A pair of adjacent methionines marks this site: the first closes a helix, and the second opens a short loop that continues through two asparagines before the next helix begins. Sulfur-bearing, flexible and greasy, they offer a binder a soft hydrophobic patch, with an aromatic and aliphatic helix face on one side and scattered acidic residues around it. The target was the HPt domain-containing protein from Sphingobacterium, and the binder was an antibody Fv. Both the modelled complexes and the binding outcomes drawn from them were computed, not measured in the laboratory.

Target sequence: MIYQIIKPEIIQSAMMNNVEMIKQFLELYLLHTPLDFEKLTQAVSKKNKVDIAHYAHHIKPTMEYIGASEMRINFQELETLAKSDVLVEELEDTFTTIGKQFDLLMTELQSYLESLP

Starting design, VH and VL: VH: QVQLQESGPGLVKPSETLSVTCTVSGGSSSRGFYLLGWIRQPPGKGLEWIGSIYNNGSTNYNPSLKSRVTISVDTSKNQFSLKLSSVTAADTAVYYCARGGGIDFYGKDLGIGGYFAHWGQGTLVTVSS VL: DIQMTQSPSTLSASVGDSVTITCRASQSVSNFLAWYQQKPGKAPKLLIYKASTLQSGVPSRFSGSGSGTEFTLTISSLQPDDFATYYCQQSFSSSLTFGQGTKLEIK

This is the structural model for those sequences.
Amino acid sequence: MIYQIIKPEIIQSAMMNNVEMIKQFLELYLLHTPLDFEKLTQAVSKKNKVDIAHYAHHIKPTMEYIGASEMRINFQELETLAKSDVLVEELEDTFTTIGKQFDLLMTELQSYLESLP
Amino acid sequence: QVQLQESGPGLVKPSETLSVTCTVSGGSSSRGFYLLGWIRQPPGKGLEWIGSIYNNGSTNYNPSLKSRVTISVDTSKNQFSLKLSSVTAADTAVYYCARGGGIDFYGKDLGIGGYFAHWGQGTLVTVSS
Amino acid sequence: DIQMTQSPSTLSASVGDSVTITCRASQSVSNFLAWYQQKPGKAPKLLIYKASTLQSGVPSRFSGSGSGTEFTLTISSLQPDDFATYYCQQSFSSSLTFGQGTKLEIK
Repeated sequence: MIYQIIKPEIIQSAMMNNVEMIKQFLELYLLHTPLDFEKLTQAVSKKNKVDIAHYAHHIKPTMEYIGASEMRINFQELETLAKSDVLVEELEDTFTTIGKQFDLLMTELQSYLESLP
Repeated sequence: QVQLQESGPGLVKPSETLSVTCTVSGGSSSRGFYLLGWIRQPPGKGLEWIGSIYNNGSTNYNPSLKSRVTISVDTSKNQFSLKLSSVTAADTAVYYCARGGGIDFYGKDLGIGGYFAHWGQGTLVTVSS
Repeated sequence: DIQMTQSPSTLSASVGDSVTITCRASQSVSNFLAWYQQKPGKAPKLLIYKASTLQSGVPSRFSGSGSGTEFTLTISSLQPDDFATYYCQQSFSSSLTFGQGTKLEIK
């Protein structure tokens, strides 16, 4: 399987190649991360820049453990824009990109989890 | 706060088995995820990783020691054991246990990364006739 | 096994100096690189993980950089408490390895 968002080699290294720990981590990720992404989505909808920065900052570190380097960069950009003087409308393109990446990410994580013995 | 305490024999004769126990206290890993590592340091020398064990019993061993090492866990006592067989003077070292960390998942340290954030004080084991 | 090579082996410096310690991996370890400080008779203390993330409670004069095969630990404005031995460690492979150590001594 060729993945666009995740890097299985990074996930494997983070868990010292322990398949059972990889499975448990993926299940945890799939359970919690959509909930926090929904909070970010609501913060954007309500034009709440403080909450946008907070949830972008909160989700961003998890991208490193799954090899999602481009997503991490985009979450950092979103956080930076939310902390600046720009209007929420100025960060909408970045958020739209993240949203598409997030949908693909969830599909890839589920596919990777199902591929494990 | 997670606390680790090694206990061991102090002195072991050549060809015998070195045994060290690590008792883990404190800590609040609510998901039961963690990695415990064994690291040793010969006097005046550097650090050498011996092996690691997840709380589910899965192990990884240093290939140069693998034929002589057994790491085990007794989760009912929060105790981890290191056994190193057929010891020689080269096995004289301070033996440390350490808990993994450095995987931050939504503000929680899962303790499953190979970055050892919490260390015991170490116990010296001397191999001598 | 991934070999980790530190340089220099020994470094002399004065309080107030800035110093840099390097760590080179025999193959890419991505950002799975940690730095430890160890004082005589004490256990190692984690300073930096993921190549550049500062551990809680570690002073900001410590910083790490690098990825892949080359990494640096920088200590700015050295304090007396910073004279110790420093180790790098990779956790990319299932066989963890440490560098041989760098002793930072007072000049």

Residues were numbered sequentially along each chain, so the methionines were Met15 and Met16. The starting design, the first incumbent, had no reliably placed pose, so its own contacts could not be read.

## VH Y106F with VL S30R/F32Y

Introduced into the incumbent, VH Y106F (CDR-H3) with VL S30R/F32Y (CDR-L1) was predicted to produce a loss in binding to the target. The incumbent stayed. Neither complex was placed reliably, so no contact accounted for the result. The candidate removed one hydroxyl, added another and brought in a positive charge, and the three effects could not be separated.

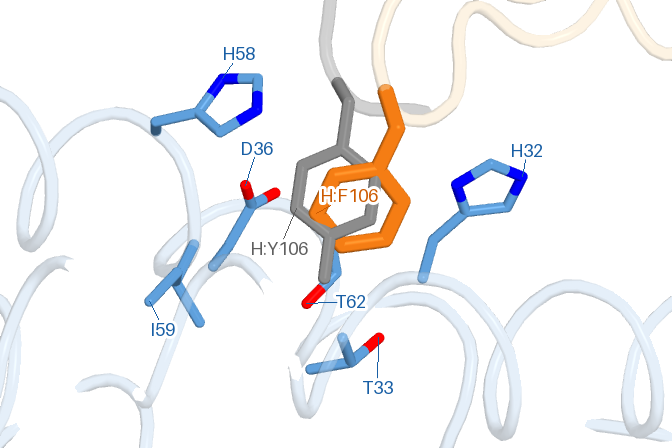
VH Y106F in close-up, with the old side chain gray, the new one orange and the target's His32, Thr33, Asp36, His58 and Thr62 among the residues in blue. The close-ups each come from a single predicted structure, whose polar contacts are dashed; the description keeps to bonds found in a majority of the models.

## VH S52E/N56Y with VL S30G

The thing to know about VH S52E/N56Y (CDR-H2) with VL S30G (CDR-L1) is that it was predicted to weaken the interaction with the target. The incumbent was kept. The pose was again uncertain before and after. One plausible inference is that Glu52 brought negative charge towards a surface already rich in glutamate, though the other two mutations may have contributed.

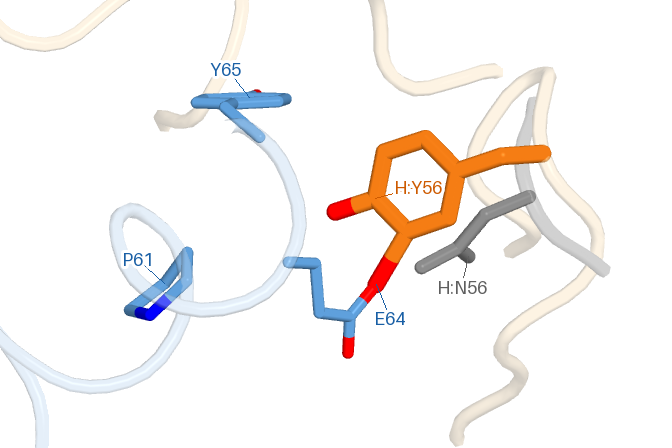
VH N56Y in close-up, the old binder laid onto the new pose, with the target's Pro61, Glu64 and Tyr65.

## VH N56V with VL F32S/F92L

The substitution set VH N56V (CDR-H2) with VL F32S (CDR-L1) and F92L (CDR-L3) was predicted to match the incumbent, which was retained. Here the new contacts could be read. Ser32 hydrogen-bonded to the target's Ser13, and the backbone of Leu92 to Asn17, while Val56 held no lasting contact. With the incumbent's contacts unknown, nothing showed what these had replaced; a small polar gain may have offset the loss of two aromatic rings.

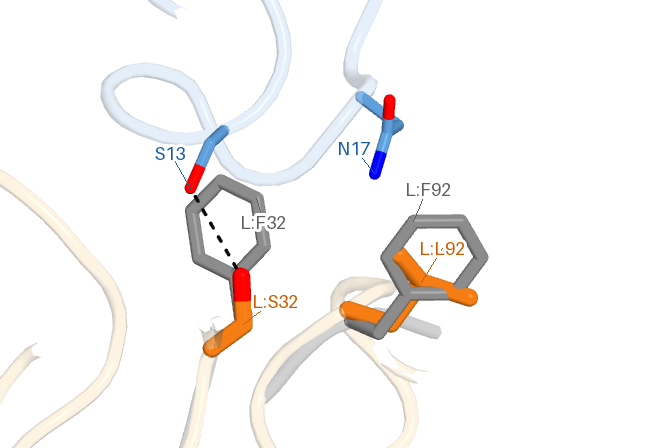
VL F32S/F92L in close-up, the old binder laid onto the new pose, with the target's Ser13 and Asn17.

## VL L96K

Against the incumbent, VL L96K (CDR-L3) was predicted to leave the antibody a poorer binder. It was not carried forward. As a lone mutation, it alone accounted for the predicted loss, although no trustworthy contacts were available on either side of the change. Exchanging a greasy leucine for a charged lysine would be expected to suit a hydrophobic surface poorly.

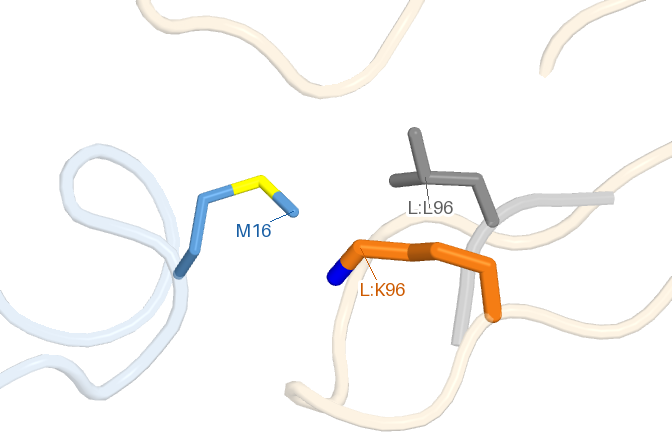
VL L96K in close-up, with the target's Met16.

## VH G107P/I112S with VL F92Y

VH G107P/I112S (CDR-H3) with VL F92Y (CDR-L3) was predicted to weaken binding to the target, and the incumbent remained in place. No contact could be assigned with confidence. Ser112 gave up the hydrophobic bulk of isoleucine, which may have mattered, but proline at 107 and the added hydroxyl at VL 92 were equally open to suspicion.

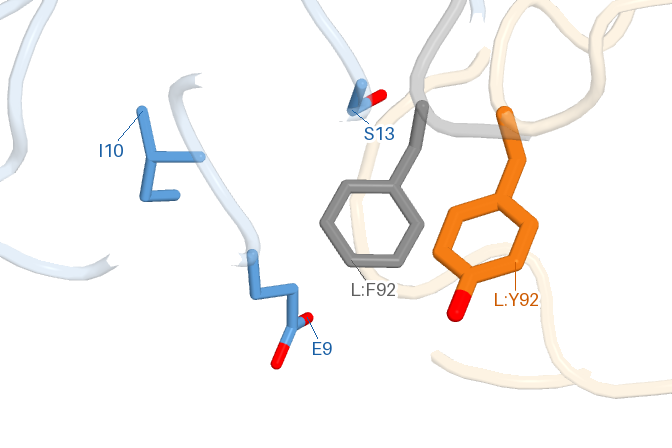
VL F92Y in close-up, with the target's Glu9, Ile10 and Ser13.

## VH I103R with VL K50H

With VH I103R (CDR-H3) and VL K50H (CDR-L2) on the antibody, predicted affinity decreased relative to the incumbent, which was kept. The models did not settle on a dependable pose. The pair placed a charge where a hydrophobic side chain had been and replaced lysine with the usually neutral histidine; either change could have contributed near a partly greasy, partly acidic surface.

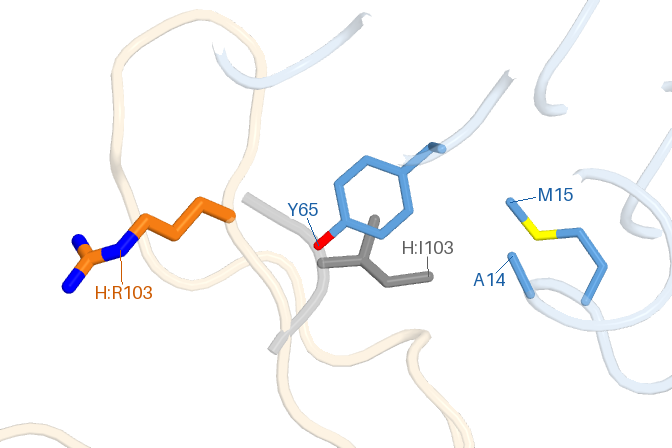
VH I103R in close-up, with the target's Ala14, Met15 and Tyr65.

## VH S52P with VL F92S

Introduced into the incumbent, VH S52P (CDR-H2) with VL F92S (CDR-L3) was predicted to produce a loss in binding to the target. Neither mutation was adopted. The contacts were unresolved and explained nothing directly. Serine at VL 92 lacked the aromatic surface of phenylalanine, a possible cost, but rigid Pro52 was introduced alongside it.

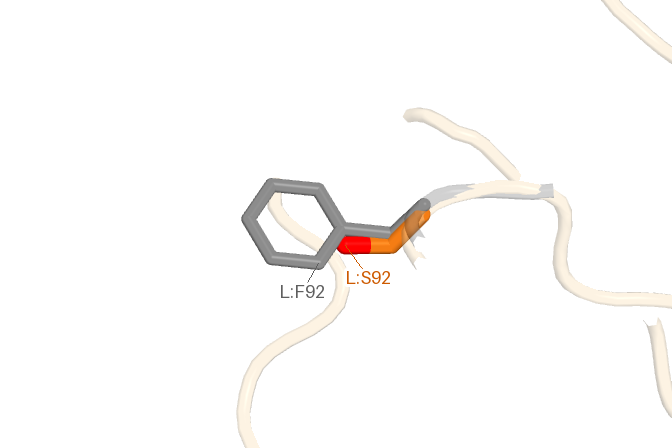
VL F92S in close-up, the old binder laid onto the new pose, with no target residue close enough to be drawn.

## VH N56S

The thing to know about VH N56S (CDR-H2) is that it was predicted to weaken the interaction with the target. The incumbent still stood. This was a single mutation, so the predicted loss belonged to it, but the pose was too uncertain to show a mechanism. Serine is shorter than asparagine and lacks its amide, which may have limited its polar reach.

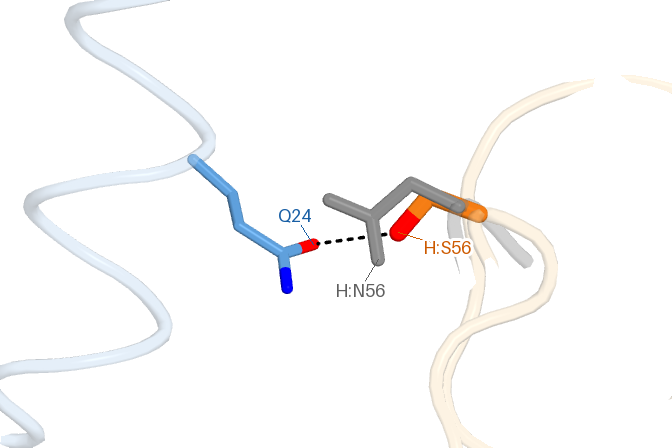
VH N56S in close-up, the old binder laid onto the new pose, with the target's Gln24.

## VH F33I/Y54F

The substitution set VH F33I (CDR-H1) and Y54F (CDR-H2) was predicted to outperform the incumbent. Both mutations were carried forward. The interface could now be read: Ile33 lay against Met15, Met21, Gln24, Phe25 and Leu28, and Phe54 against Met15, Met16 and Met21. Two purely hydrophobic side chains would be expected to suit this methionine-rich patch, though the pair's shares of the gain were not separated.

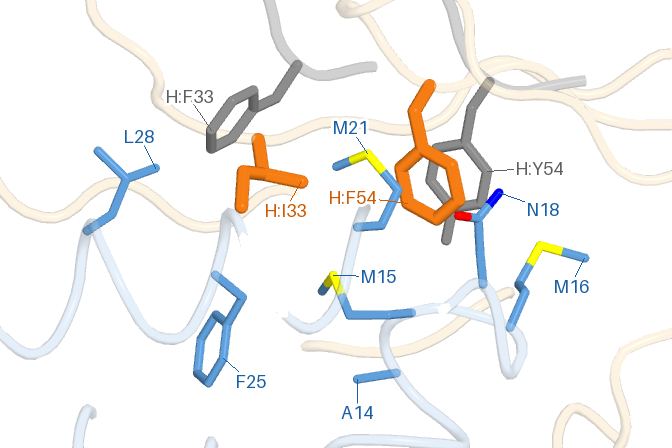
VH F33I/Y54F in close-up, with the target's Met15, Met16, Met21, Phe25 and Leu28 among the residues drawn.

## VH F54T/G107L

Against the incumbent, VH F54T (CDR-H2) with G107L (CDR-H3) was predicted to leave the antibody a much poorer binder. It was set aside. Phe54 had covered Met15, Met16 and Met21, whereas Gly107 had made only slight contact with His58; afterwards neither position could be placed. Threonine's smaller, more polar side chain probably could not replace the phenyl ring, but Leu107 may have shared in the loss.

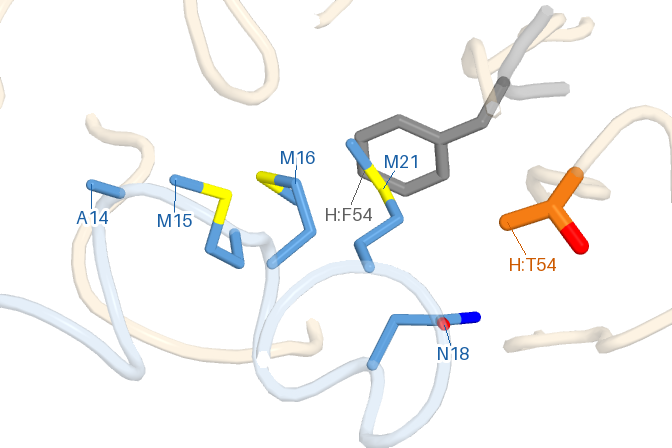
VH F54T in close-up, with the target's Met15, Met16, Asn18 and Met21 among the residues drawn.

## VH S58D/G107L

VH S58D (CDR-H2) with G107L (CDR-H3) was predicted to weaken binding to the target greatly, and the incumbent was retained. Ser58 had rested against Met21, and Gly107 had lightly met His58; both contacts lost their definition. A charged aspartate would be a poor partner for methionine, yet Leu107 was present here too, so neither mutation could be blamed alone.

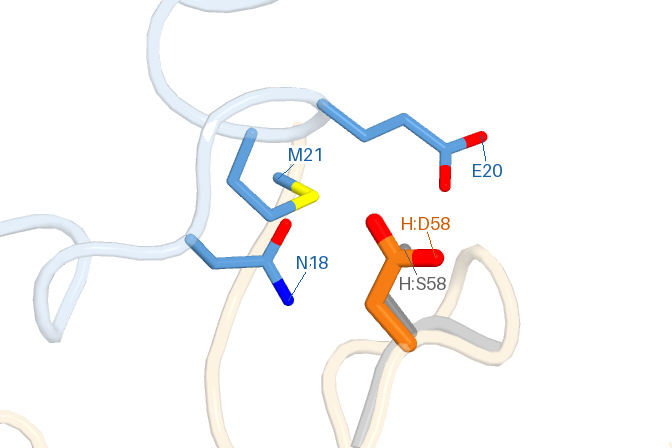
VH S58D in close-up, the variant laid onto the earlier design's pose, with the target's Asn18, Glu20 and Met21.

## VH G111P

With VH G111P (CDR-H3) on the antibody, predicted affinity increased relative to the incumbent. Pro111 was carried forward, and as a single mutation it accounted for the predicted gain. Neither glycine nor proline held a lasting contact with the target, so direct contacts did not explain it. Proline is more rigid than glycine, and a steadier loop is one possible reason.

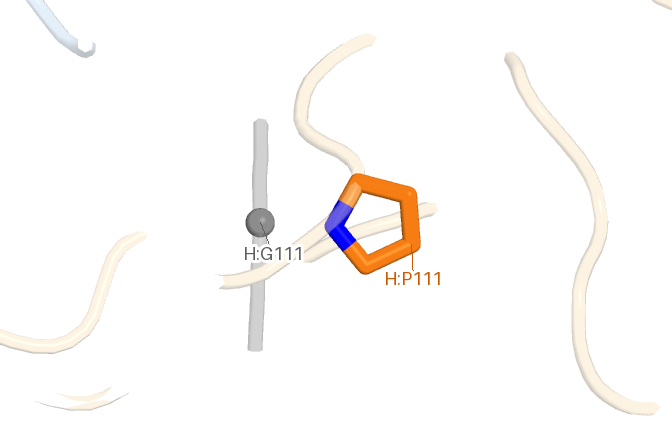
VH G111P in close-up, with no target residue close enough to be drawn.

## VH S58N/F105Y

Introduced into the incumbent, VH S58N (CDR-H2) with F105Y (CDR-H3) was predicted to produce a gain in binding to the target. Both were adopted. The contacts gave a mixed account. Ser58 had hydrogen-bonded to Glu20 and touched Met21, while Asn58 only grazed Asn18. Phe105 had packed against Leu28, Tyr29, His32 and Tyr65, with a backbone hydrogen bond to His58; Tyr105 met Phe25, Leu28, Tyr29 and Thr62. Elsewhere, VL Lys50 gained packing and a hydrogen bond with Tyr65, which may have helped offset the losses.

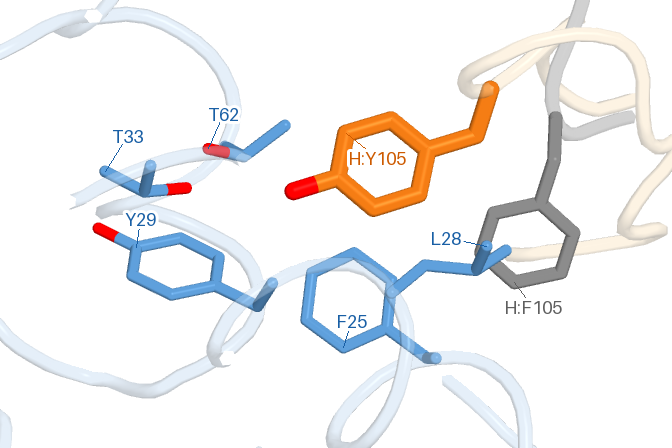
VH F105Y in close-up, the old binder laid onto the new pose, with the target's Phe25, Leu28, Tyr29, Thr33 and Thr62.

## VH N56D/Y105F/D109Y

The thing to know about VH N56D (CDR-H2) with Y105F/D109Y (CDR-H3) is that it was predicted to strengthen the interaction with the target. All three were carried forward, returning position 105 to phenylalanine. Asn56 had hydrogen-bonded to Glu20; Asp56 bonded to Asn18 instead, as might be expected given the like charges of aspartate and glutamate. Phe105 kept the four contacts of Tyr105, and position 109 stayed clear of the target. VH Tyr106 gained a hydrogen bond to Thr33, Lys108 one to Gln24, and Asn58 packing on Asn18, while VL Lys50 lost its contacts with Tyr65 and VH Ile33 its contact with Glu20. The gain could not be assigned to one mutation.

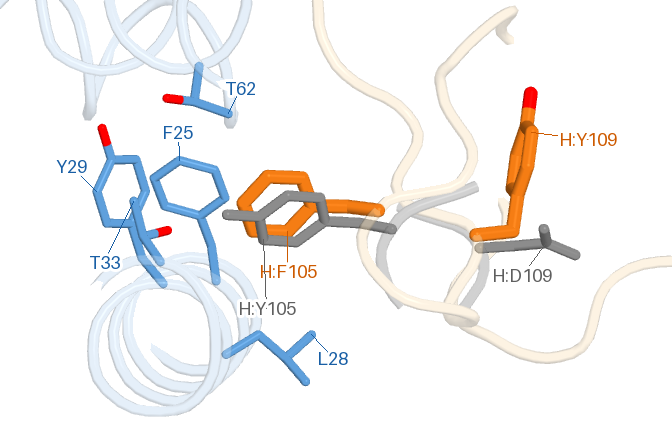
VH Y105F/D109Y in close-up, with the target's Phe25, Leu28, Tyr29, Thr33 and Thr62.

## VH F54L/Y106V

The substitution set VH F54L (CDR-H2) and Y106V (CDR-H3) was predicted to underperform the incumbent by a wide margin, and was not adopted. Phe54 had packed against Met16, Asn18 and Met21; Tyr106 had packed on His32 and hydrogen-bonded to Thr33 and Asp36. Neither replacement could be placed. Valine cannot form side-chain hydrogen bonds and leucine has no aromatic ring, so both may have contributed.

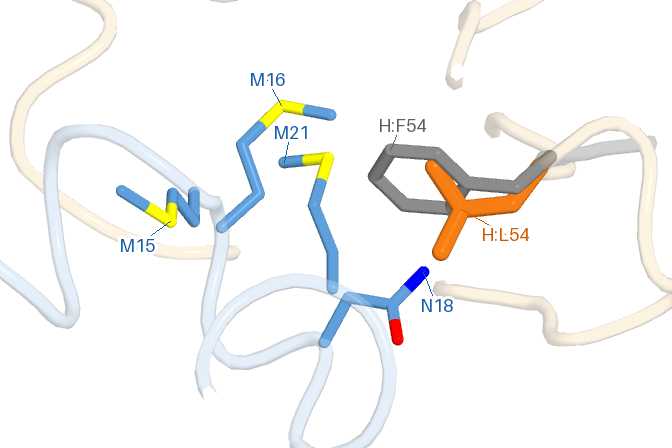
VH F54L in close-up, the variant laid onto the earlier design's pose, with the target's Met15, Met16, Asn18 and Met21.

## VH F54Y/D56S

Against the incumbent, VH F54Y/D56S (CDR-H2) was predicted to leave the antibody a poorer binder. The incumbent was kept. The side chain of Tyr54 hydrogen-bonded to the backbone of Met15 and still packed on Asn18 and Met21, but contact with Met16 was gone. Ser56 lost the hydrogen bond that Asp56 had made to Asn18. The new polar contact apparently did not compensate for these combined losses.

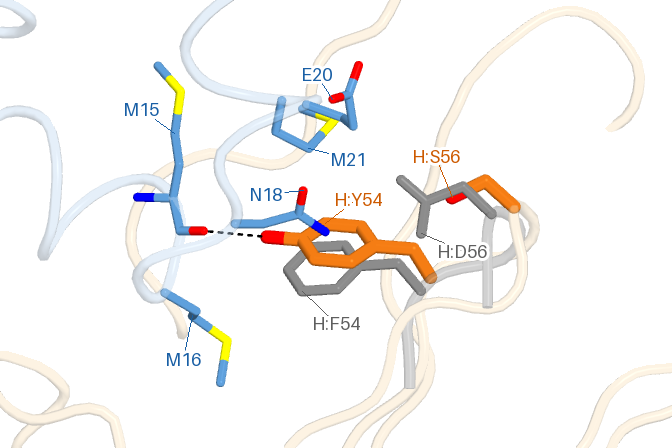
VH F54Y/D56S in close-up, with the target's Met15, Met16, Asn18, Glu20 and Met21 drawn.

## The final design

The best design overall was therefore the incumbent that carried VH F33I, Y54F, N56D, S58N, D109Y and G111P. It was predicted to bind far better than the starting design, and its modelled interface was confident.

Final design, VH and VL: VH: QVQLQESGPGLVKPSETLSVTCTVSGGSSSRGIYLLGWIRQPPGKGLEWIGSIFNDGNTNYNPSLKSRVTISVDTSKNQFSLKLSSVTAADTAVYYCARGGGIDFYGKYLPIGGYFAHWGQGTLVTVSS VL: DIQMTQSPSTLSASVGDSVTITCRASQSVSNFLAWYQQKPGKAPKLLIYKASTLQSGVPSRFSGSGSGTEFTLTISSLQPDDFATYYCQQSFSSSLTFGQGTKLEIK

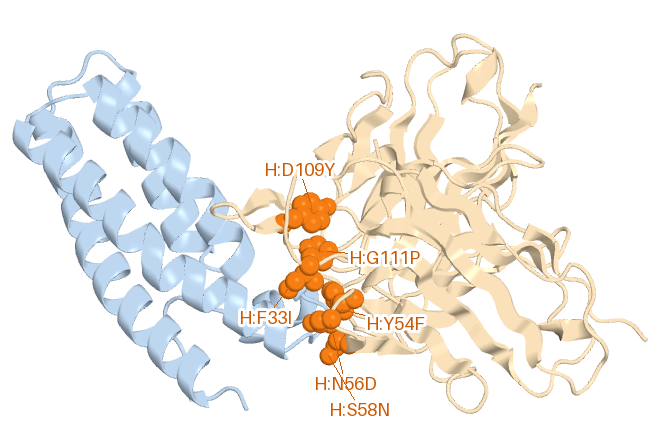
The whole final complex, with the target pale blue, the binder pale orange and the side chains that differ from the start shown as orange spheres.

## What this target wants from a binder

The predictions favored a hydrophobic VH centred on the methionines. Phenylalanine at VH 54 covered Met16, Asn18 and Met21; threonine, leucine and tyrosine there all coincided with predicted losses, though always beside a second mutation. Ile33, Leu35, Leu110 and Pro111 extended the greasy contact around Met16, Met21 and Phe25, and Ile112 reached Ala14, Met15 and Tyr65.

Further along, an aromatic side chain at VH 105 suited Phe25, Leu28, Tyr29 and Thr62, with or without a hydroxyl. Tyr106 combined packing on His32 with hydrogen bonds to Thr33 and Asp36; both replacements tried there accompanied losses. Lys108 served Gln24 and Leu28.

At the loop, VH 56 favored a side chain able to hydrogen-bond to Asn18, as aspartate did, whereas serine fared worse alone and in company. Asn58 packed on the same asparagine.

In VL, Phe32 lay against Ile10, Ser13 and Ala14, and Phe92 against Glu9 and Ser13. Lys50 formed a salt bridge with Glu64, which favors a positive charge there. Lysine at VL 96 was best avoided. The predictions also advised caution with VH Glu52, Asp58, and leucine or proline at 107, although none of these was tested alone.